# Fitting an antibody to YALI0E26433p

A lysine projects from a helix of the yeast protein YALI0E26433p and meets acidic side chains in an antibody Fv. Around it, the antibody covers the helical surface, an adjoining loop and part of a strand.

Target sequence: MPTLHCLADLCLIPIGTGNASVSEYVTDVVRVIKASGLHYVLHSAGTTIEGPWDEVCATIGKAHEALHEKGVVRIQSDIRIGTRTDKDQSPQDKIDAVMRHLSKDEEKK

Starting antibody: VH: QVQLQESGAGLVKPSETLSLTCGVAGGSITGELWSWIRQPPGKGLEWIGEILHYADPNYNPSLKSRVTISVDTSKSQFSLKLSSVTAADTAVYYCAREGVSASANFYFDYWGQGTLVTVSS VL: DIQMTQSPSILSASVGDRVTITCRASQSIYNYLAWYQQKPGKAPTLVIYDASTLASGVPSRFSGTESGTEFTLTISSLQPDDFATYYCQQDYNLPLTFGQGTKLEIK

The predicted pose of the binder on its target:
């Protein structure tokens, strides 16, 4: 079977980092995802990553490795992965929906 | 304070391999995205590819079959090799760092000065 | 591949003028757009990122806006140092692509 195409919502949670900046770890994770060449969107609930199952999961693993190399001793990720084989749904459609939602979250209240 | 400096031969014969190195000073080479970008004389900019030291590089599909980008962390350098060159590969070659915004948008915040590589007999 | 189309290709203007340069993406790229300035014989330098955020050290006369797939770079009162070539660049999807450039010349 060829690699199954998927969309993954990732929330990666470093544990026990003390006073380290959370934003520094977020940018490290985003760089790993960028370097994978996979399509992704950062949003308030985490990061959506699109692509073949094996590549998406490998990328998440590399994000864990990058943070462990910086001295983070425990990492917990919340991951929701969806796949679909019954429709020719563009991966861009899901990412576009996330981006439209993020744009609406810029409301004043 | 990141400083980038391209180096390598300025003249390359057709069908041979163009080879450039970018030295990185004033910052760490690890954990950052590094790019090669070229500009033919009098023309626009073309992204060649990018690398993060612990990941496989990403290449422009137009060049993918001929390009290799690599990082040497011990020397604080990253390099470009472009094989089977023709006159169309004559350009100023820049190395650059990709910065990242709070919105996870990437942009080239530091550039080397560029080096002209001429492909000629 | 996402094509970035700039207009005009050449813009002639005088010191003190308000100028605008337009960049159109071939598909939605949200705010994943940067603007660069390049003077002859020099590397490009960052002017705007996130479509509208000024890079550090860039004068406030520069601004960027977006509307759908159209992006504009505006210089509110042109100064002598602003005569250069300007490029837009999308970072929404690989390969990273640049507009063909707009040369801003003294009239």
């Amino acid at each position: 079977m060829p690699t199954l195409h998927c969309l993954a919502d990732l929330c990666l949670i470093p544990i026990g980092t003390g006073n380290a900046s959370v934003s520094e770890y977020v940018t490290d994770v985003v760089r790993v995802i960028k370097a994978s060449g996979l399509h992704y969107v950062l949003h308030s609930a985490g990061t959506t990553i699109e692509g073949p199952w094996d590549e998406v999961c490998a990328t998440i693993g590399k994000a864990h490795e990058a943070l462990h190399e910086k001295g983070v001793v425990r990492i917990q990720s919340d991951i929701r992965i969806g796949t679909r084989t019954d429709k020719d749904q563009s991966p861009q459609d899901k990412i576009d929906a996330v981006m439209r939602h993020l744009s609406k979250d810029e409301e004043k209240k | 304070q990141v400083q980038l400096q391209e180096s390598g031969a300025g003249l390359v014969k057709p069908s041979e391999t163009l080879s450039l190195t970018c030295g990185v000073a004033g910052g760490s080479i690890t954990g950052e995205l590094w790019s090669w970008i070229r500009q033919p004389p009098g023309k626009g900019l073309e992204w060649i590819g990018e690398i993060l030291h612990y990941a496989d590089p990403n290449y422009n599909p137009s060049l993918k079959s001929r390009v290799t980008i690599s990082v040497d962390t011990s020397k604080s350098q990253f390099s470009l090799k472009l094989s089977s060159v023709t006159a169309a590969d004559t350009a100023v070659y820049y190395c650059a760092r990709e910065g990242v915004s709070a919105s996870a948008n990437f942009y080239f915040d530091y550039w080397g000065q560029g080096t002209l590589v001429t492909v000629s007999s | 591949d996402i094509q970035m189309t700039q207009s005009p290709s050449i813009l002639s203007a005088s010191v003190g003028d308000r100028v605008t340069i337009t960049c159109r993406a071939s598909q939605s790229i949200y705010n994943y757009l940067a603007w660069y300035q390049q003077k002859p014989g020099k590397a490009p330098t960052l002017v705007i990122y996130d479509a509208s955020t000024l890079a550090s050290g860039v004068p406030s006369r520069f601004s960027g806006t977006e509307s759908g797939t159209e992006f504009t770079l505006t210089i509110s009162s042109l100064q002598p140092d602003d005569f250069a070539t300007y490029y837009c660049q999308q970072d929404y999807n690989l390969p990273l692509t640049f507009g063909q450039g707009t040369k801003l010349e003294i009239k």

All structures and outcomes here are computed, and none has been checked by experiment. Antibody residues carry H: for the heavy chain or L: for the light chain, with sequential numbering along each, while target residues have no prefix.

In the starting model, the lysine, K34, forms salt bridges with H:E50 and H:E98, and nearby R31 pairs with H:E32. The light chain reaches G37 and H39, along with Q92, D96 and M99. Each design is built on and compared with the current lead, initially this starting antibody.

## 1. What does L:Y32->R do in CDR-L1?

Result: The mutation is predicted to boost binding, and this design becomes the current lead. The tyrosine rests against M99 on a target helix, whereas the arginine lies along the strand residue Y40 and hydrogen-bonds to it. Its long, flexible side chain and polar tip probably make a more useful contact there than the ring makes with methionine.

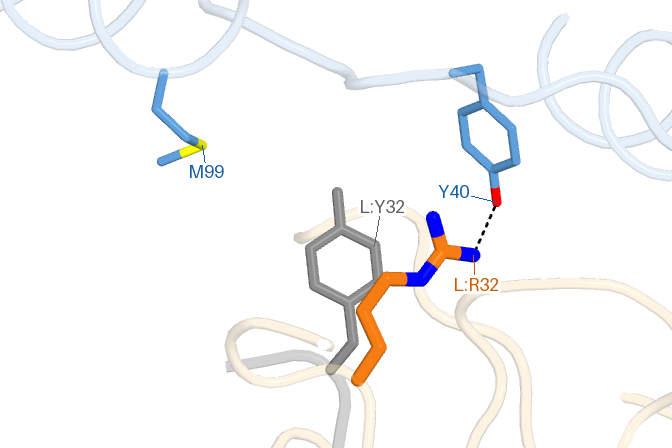
L:Y32->R is shown near Y40 and M99, with the old side chain in gray, the new one in orange and target residues in blue. Only one of the repeated predictions is pictured each time, with dashes for its possible hydrogen bonds; the text goes by what most predictions agree on, which may be fewer bonds.

## 2. How does H:A55->N fare in CDR-H2?

Result: Predicted affinity is about the same, so the lead stands. Alanine only grazes the target's A35. The larger asparagine makes fuller contact, but neighboring H:Y54 loses its contact with V32, and the gain and loss may cancel.

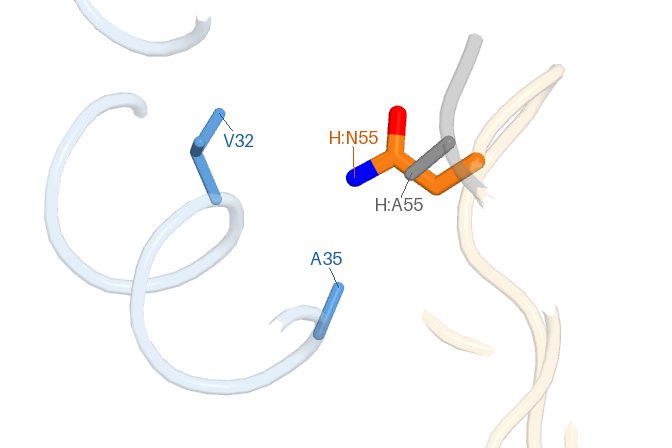
H:A55->N appears with target residues V32 and A35.

## 3. What follows from H:N58->S + H:A104->L?

Result: Predicted affinity falls, and neither mutation is kept. In CDR-H2, serine preserves the asparagine's hydrogen bond to the backbone of A35. In CDR-H3, leucine retains the alanine's contacts with V30 and L42 and also reaches T27, as H:V100 now does, but the backbone hydrogen bond from H:104 to Y40 disappears. That loss is a plausible cause, although the paired mutations cannot be judged separately.

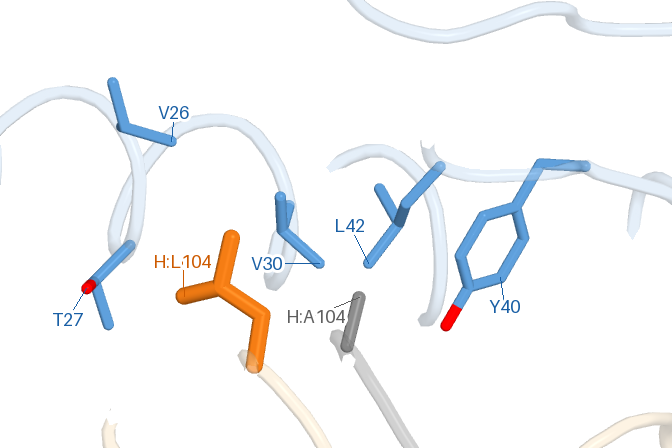
H:A104->L is drawn among target residues V26, T27, V30, Y40 and L42.

## 4. What happens with L:Y30->D?

Result: Predicted binding hardly changes, and the lead keeps its tyrosine. This CDR-L1 ring leans on M99, while the short, charged aspartate finds no lasting partner. The contact with M99 therefore seems to contribute little.

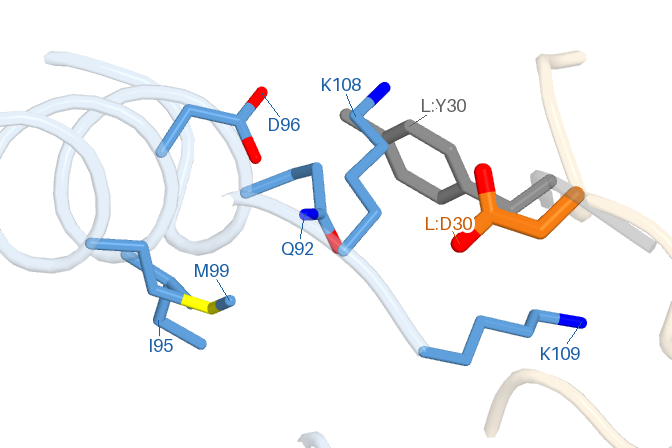
L:Y30->D is shown with target residues including Q92, I95, D96 and M99.

## 5. What is the effect of H:S103->N in CDR-H3?

Result: Predicted affinity stays level, and the mutation is left behind. Serine and asparagine both just brush L42. Exchanging small polar side chains at the fringe of a hydrophobic contact apparently offers the target nothing new.

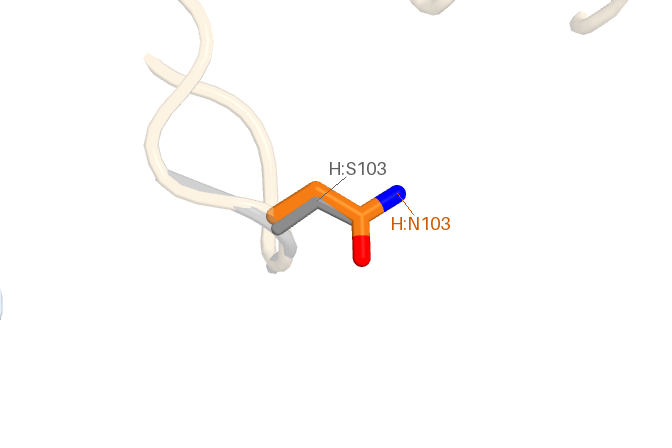
H:S103->N is shown with no target residue close enough to be drawn.

## 6. How does the interface respond to H:N58->E?

Result: Predicted affinity falls sharply, so the asparagine stays. In the lead it hydrogen-bonds to the backbone of A35, but with glutamate the model settles on no reliable arrangement, leaving no new contacts to interpret. One possibility is that a negative charge sits poorly beside the backbone carbonyl oxygens at the end of this helix.

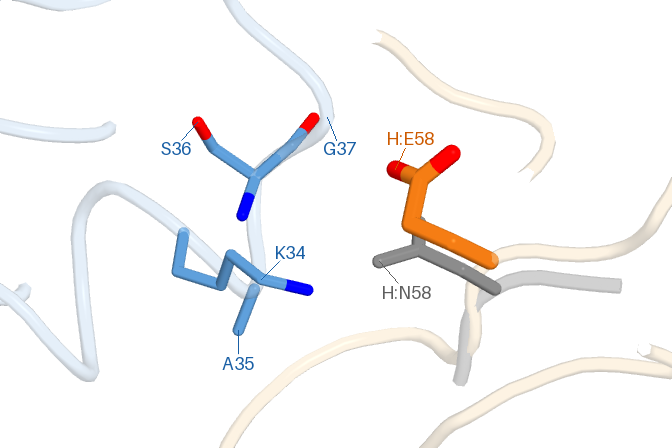
H:N58->E is pictured beside target residues K34, A35, S36 and G37.

## 7. What comes of H:A104->G?

Result: Predicted affinity rises, making this design the current lead. Without the methyl group, H:104 gives up its contacts with V30 and L42 but keeps its backbone hydrogen bond to Y40. Elsewhere in CDR-H3, H:V100 settles against T27. Glycine's small size and backbone freedom may let the loop seat better, which would matter more than the hydrophobic contact it surrenders.

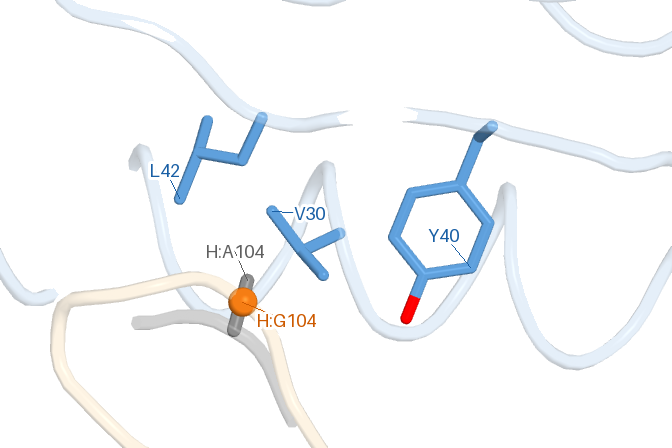
H:A104->G appears with target residues V30, Y40 and L42.

## 8. What does H:E50->R do in CDR-H2?

Result: The charge reversal is predicted to diminish binding and is not carried forward. Glutamate forms a salt bridge with K34. Arginine touches that lysine and hydrogen-bonds to its backbone, but also brings a positive charge close to it. K34 loses its bridge to H:E98 and instead engages L:D91 through a salt bridge and a backbone hydrogen bond, while H:V100 leaves T27. The new contacts apparently fail to repay the repulsion and the lost pairings.

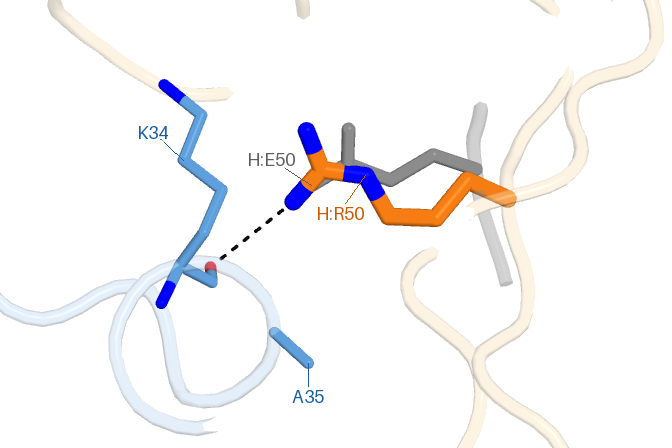
H:E50->R is drawn next to target residues K34 and A35.

## 9. How does H:S103->L compare with the current lead?

Result: The two are about equal in predicted affinity, so serine remains. Leucine skims L42, as serine does, and makes only glancing contact with E106. Together with design 5, this suggests that the position is too peripheral for either substitution to matter much.

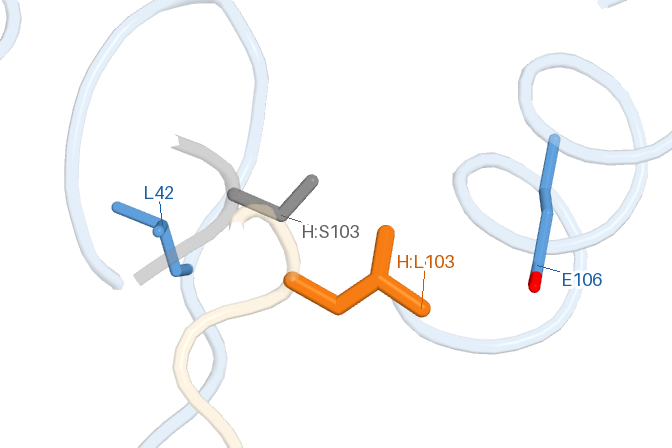
H:S103->L is shown with target residues L42 and E106.

## 10. What changes with H:G31->E + H:V100->I?

Result: Predicted binding is essentially unchanged, and the pair is set aside. In CDR-H1, glutamate keeps the glycine's backbone hydrogen bond to R31, but adjacent H:E32 loses its salt bridge to that arginine. In CDR-H3, isoleucine holds the valine's contact with T27 and extends to V30. Extra hydrophobic contact may offset the lost bridge, though neither mutation is tested alone.

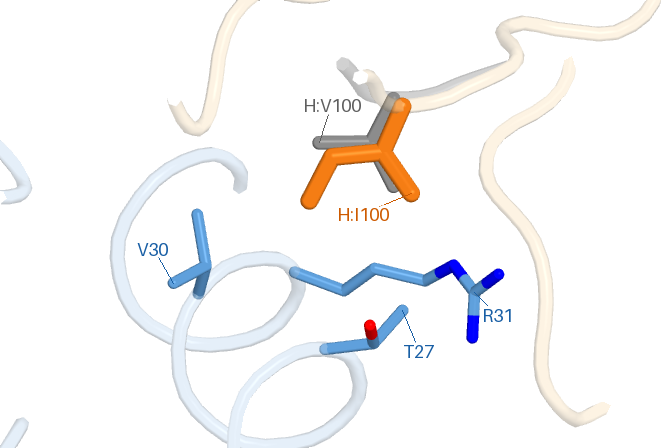
H:V100->I appears alongside target residues T27, V30 and R31.

## 11. Where does H:F106->N take the design?

Result: This mutation is predicted to diminish binding greatly, and the lead retains phenylalanine. The CDR-H3 ring lies across V30, R31 and K34. Asparagine still touches K34 and adds a hydrogen bond to Y40, but no longer reaches V30 or R31.

Other contacts shift as well: H:V100 meets V30, L:Q27 meets Q92, and L:Y92 replaces L:Y30 as a hydrogen-bond partner of D96. The likely lesson is that these scattered gains cannot replace a broad nonpolar ring covering valine and the hydrocarbon stems of arginine and lysine.

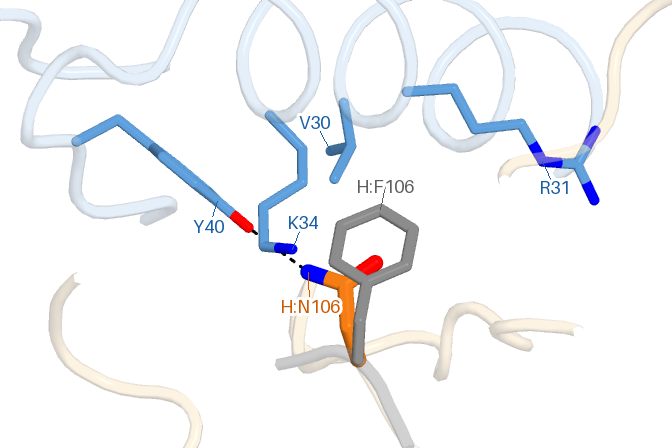
H:F106->N is shown among target residues V30, R31, K34 and Y40.

## 12. What is the outcome of H:Y54->D?

Result: Predicted affinity holds steady, and the lead is unchanged. The CDR-H2 tyrosine sits against V32 and A66, whereas aspartate makes no persistent contact with the target. Unlike H:F106, this aromatic residue appears dispensable even though it touches hydrophobic side chains.

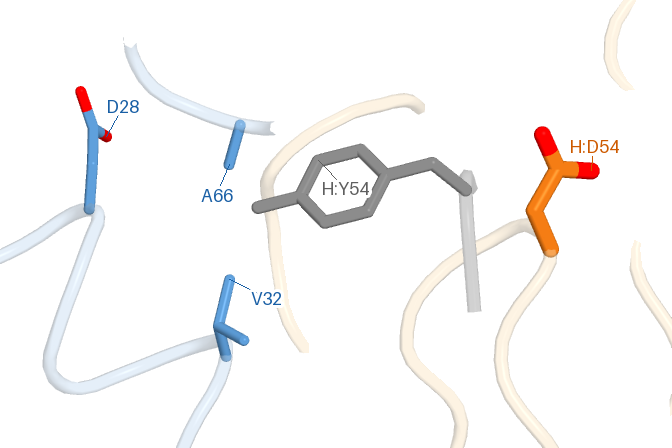
H:Y54->D is pictured with target residues D28, V32 and A66.

## 13. How does H:G31->W play out in CDR-H1?

Result: There is little difference in predicted binding, so glycine stays. Its backbone hydrogen bond to R31 gives way to contacts between the tryptophan and A66 and K70. There seems to be room for a large ring here, but the added surface may only replace what is lost.

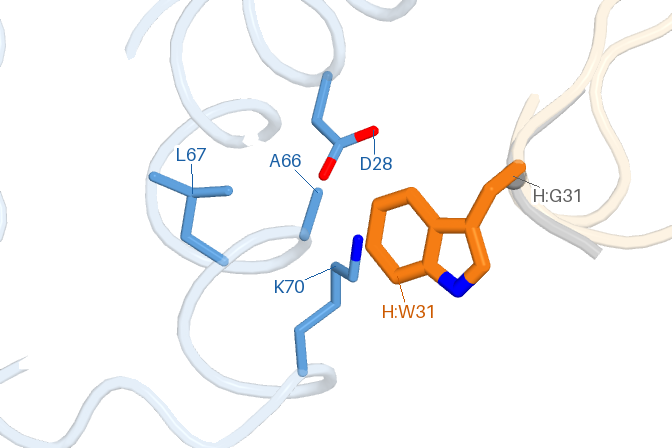
H:G31->W is drawn with target residues D28, A66, L67 and K70.

## 14. What does H:G104->F bring to CDR-H3?

Result: Predicted affinity falls, and the mutation is dropped. Phenylalanine spreads over V26, T27, V30 and L42, yet the glycine's backbone hydrogen bond to Y40 is lost. Leucine makes a similar trade in design 3. Bulk here probably holds the loop away from the strand, so filling this largely hydrophobic patch costs more than it returns.

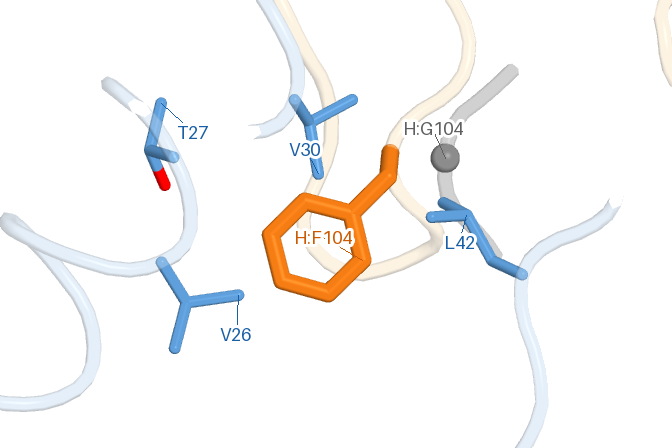
H:G104->F appears among target residues V26, T27, V30 and L42.

## 15. What happens with H:N58->Y + L:Y30->G?

Result: The pair leaves predicted affinity roughly where it is, and neither mutation is adopted. At H:58, tyrosine exchanges the hydrogen bond to the A35 backbone for contact with G37 in the target loop. In the current lead, L:Y30 touches Q92 and I95 and hydrogen-bonds to the side chain and backbone of D96, and glycine keeps none of this.

The mutations could be offsetting each other, though design 4 also suggests that L:Y30 is replaceable. The tolerance for tyrosine at H:58 hints that glutamate's trouble in design 6 comes from charge more than size.

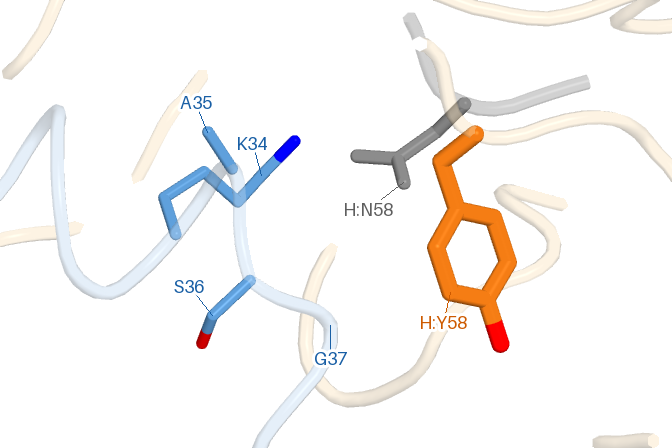
H:N58->Y is shown beside target residues K34, A35, S36 and G37.

## 16. How does L:L96->Y fare in CDR-L3?

Result: The mutation is predicted to diminish binding, so leucine is retained. Leucine sits just within reach of K34. The longer tyrosine presses against the lysine and hydrogen-bonds to it, while the salt bridge between K34 and H:E98 disappears. A neutral hydroxyl is probably a poor substitute for that charged partner.

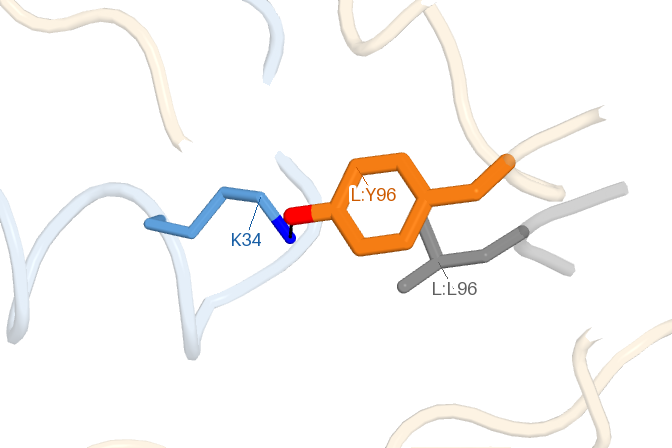
L:L96->Y is drawn with target residue K34.

## 17. What follows from H:Y54->G + L:Y92->R?

Result: Predicted affinity rises, and both mutations enter the lead. Glycine at H:54 gives up the tyrosine's contacts with V32 and A66. In CDR-L3, L:Y92 hydrogen-bonds to H39 and rests against H39 and Q92, whereas arginine only brushes H39, Y40 and I95. These thinner contacts do not explain the gain. Design 12 suggests that the H:54 ring can go at little cost, but it uses a different replacement, so neither mutation here can take the credit alone.

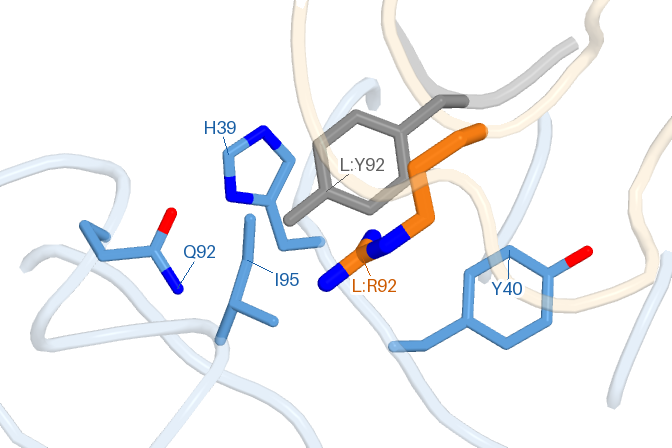
L:Y92->R is shown with target residues H39, Y40, Q92 and I95.

## Which design ranks highest overall?

Design 17 does, carrying H:Y54->G + H:A104->G + L:Y32->R + L:Y92->R. Its predicted binding is far better than that of the starting antibody, although confidence in the modelled interface is moderate.

Final antibody: VH: QVQLQESGAGLVKPSETLSLTCGVAGGSITGELWSWIRQPPGKGLEWIGEILHGADPNYNPSLKSRVTISVDTSKSQFSLKLSSVTAADTAVYYCAREGVSASGNFYFDYWGQGTLVTVSS VL: DIQMTQSPSILSASVGDRVTITCRASQSIYNRLAWYQQKPGKAPTLVIYDASTLASGVPSRFSGTESGTEFTLTISSLQPDDFATYYCQQDRNLPLTFGQGTKLEIK

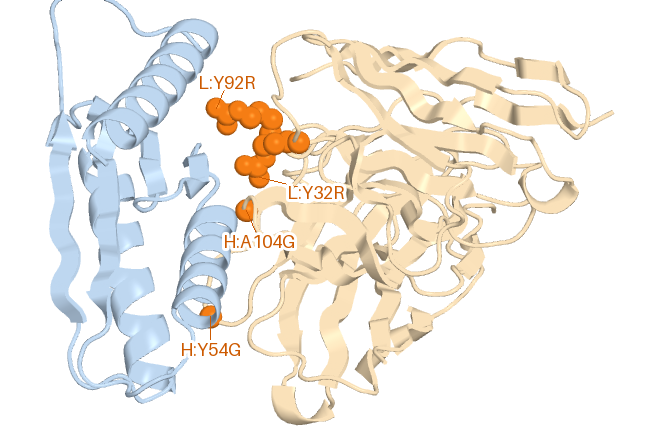
The whole final complex is shown with the target in pale blue, the antibody in pale orange and the side chains that differ from the start as orange spheres.

## What does this target want from a binder?

The predictions favor acidic partners for the basic helix, with nonpolar cover beside them. H:E50 and H:E98 pair with K34, and H:E32 pairs with R31. A broad hydrophobic side chain at H:106, here phenylalanine, spans V30, R31 and K34, with H:L33 and H:L52 lying along the same helix.

At the strand, they favor hydrogen bonds to Y40, from a glycine backbone at H:104 and an arginine at L:32. Near the end of the helix, a neutral residue such as asparagine suits H:58. Glycine at H:54 and arginine at L:92 are favored as a pair, while H:31, H:55, H:103 and L:30 accept the changes tried with little predicted effect.

The predictions argue against a positive charge at H:50, glutamate at H:58, bulk at H:104, a small polar residue at H:106 and a tyrosine crowding K34 from L:96. Added contact tends not to pay when it displaces a salt bridge to K34 or the backbone hydrogen bond to Y40.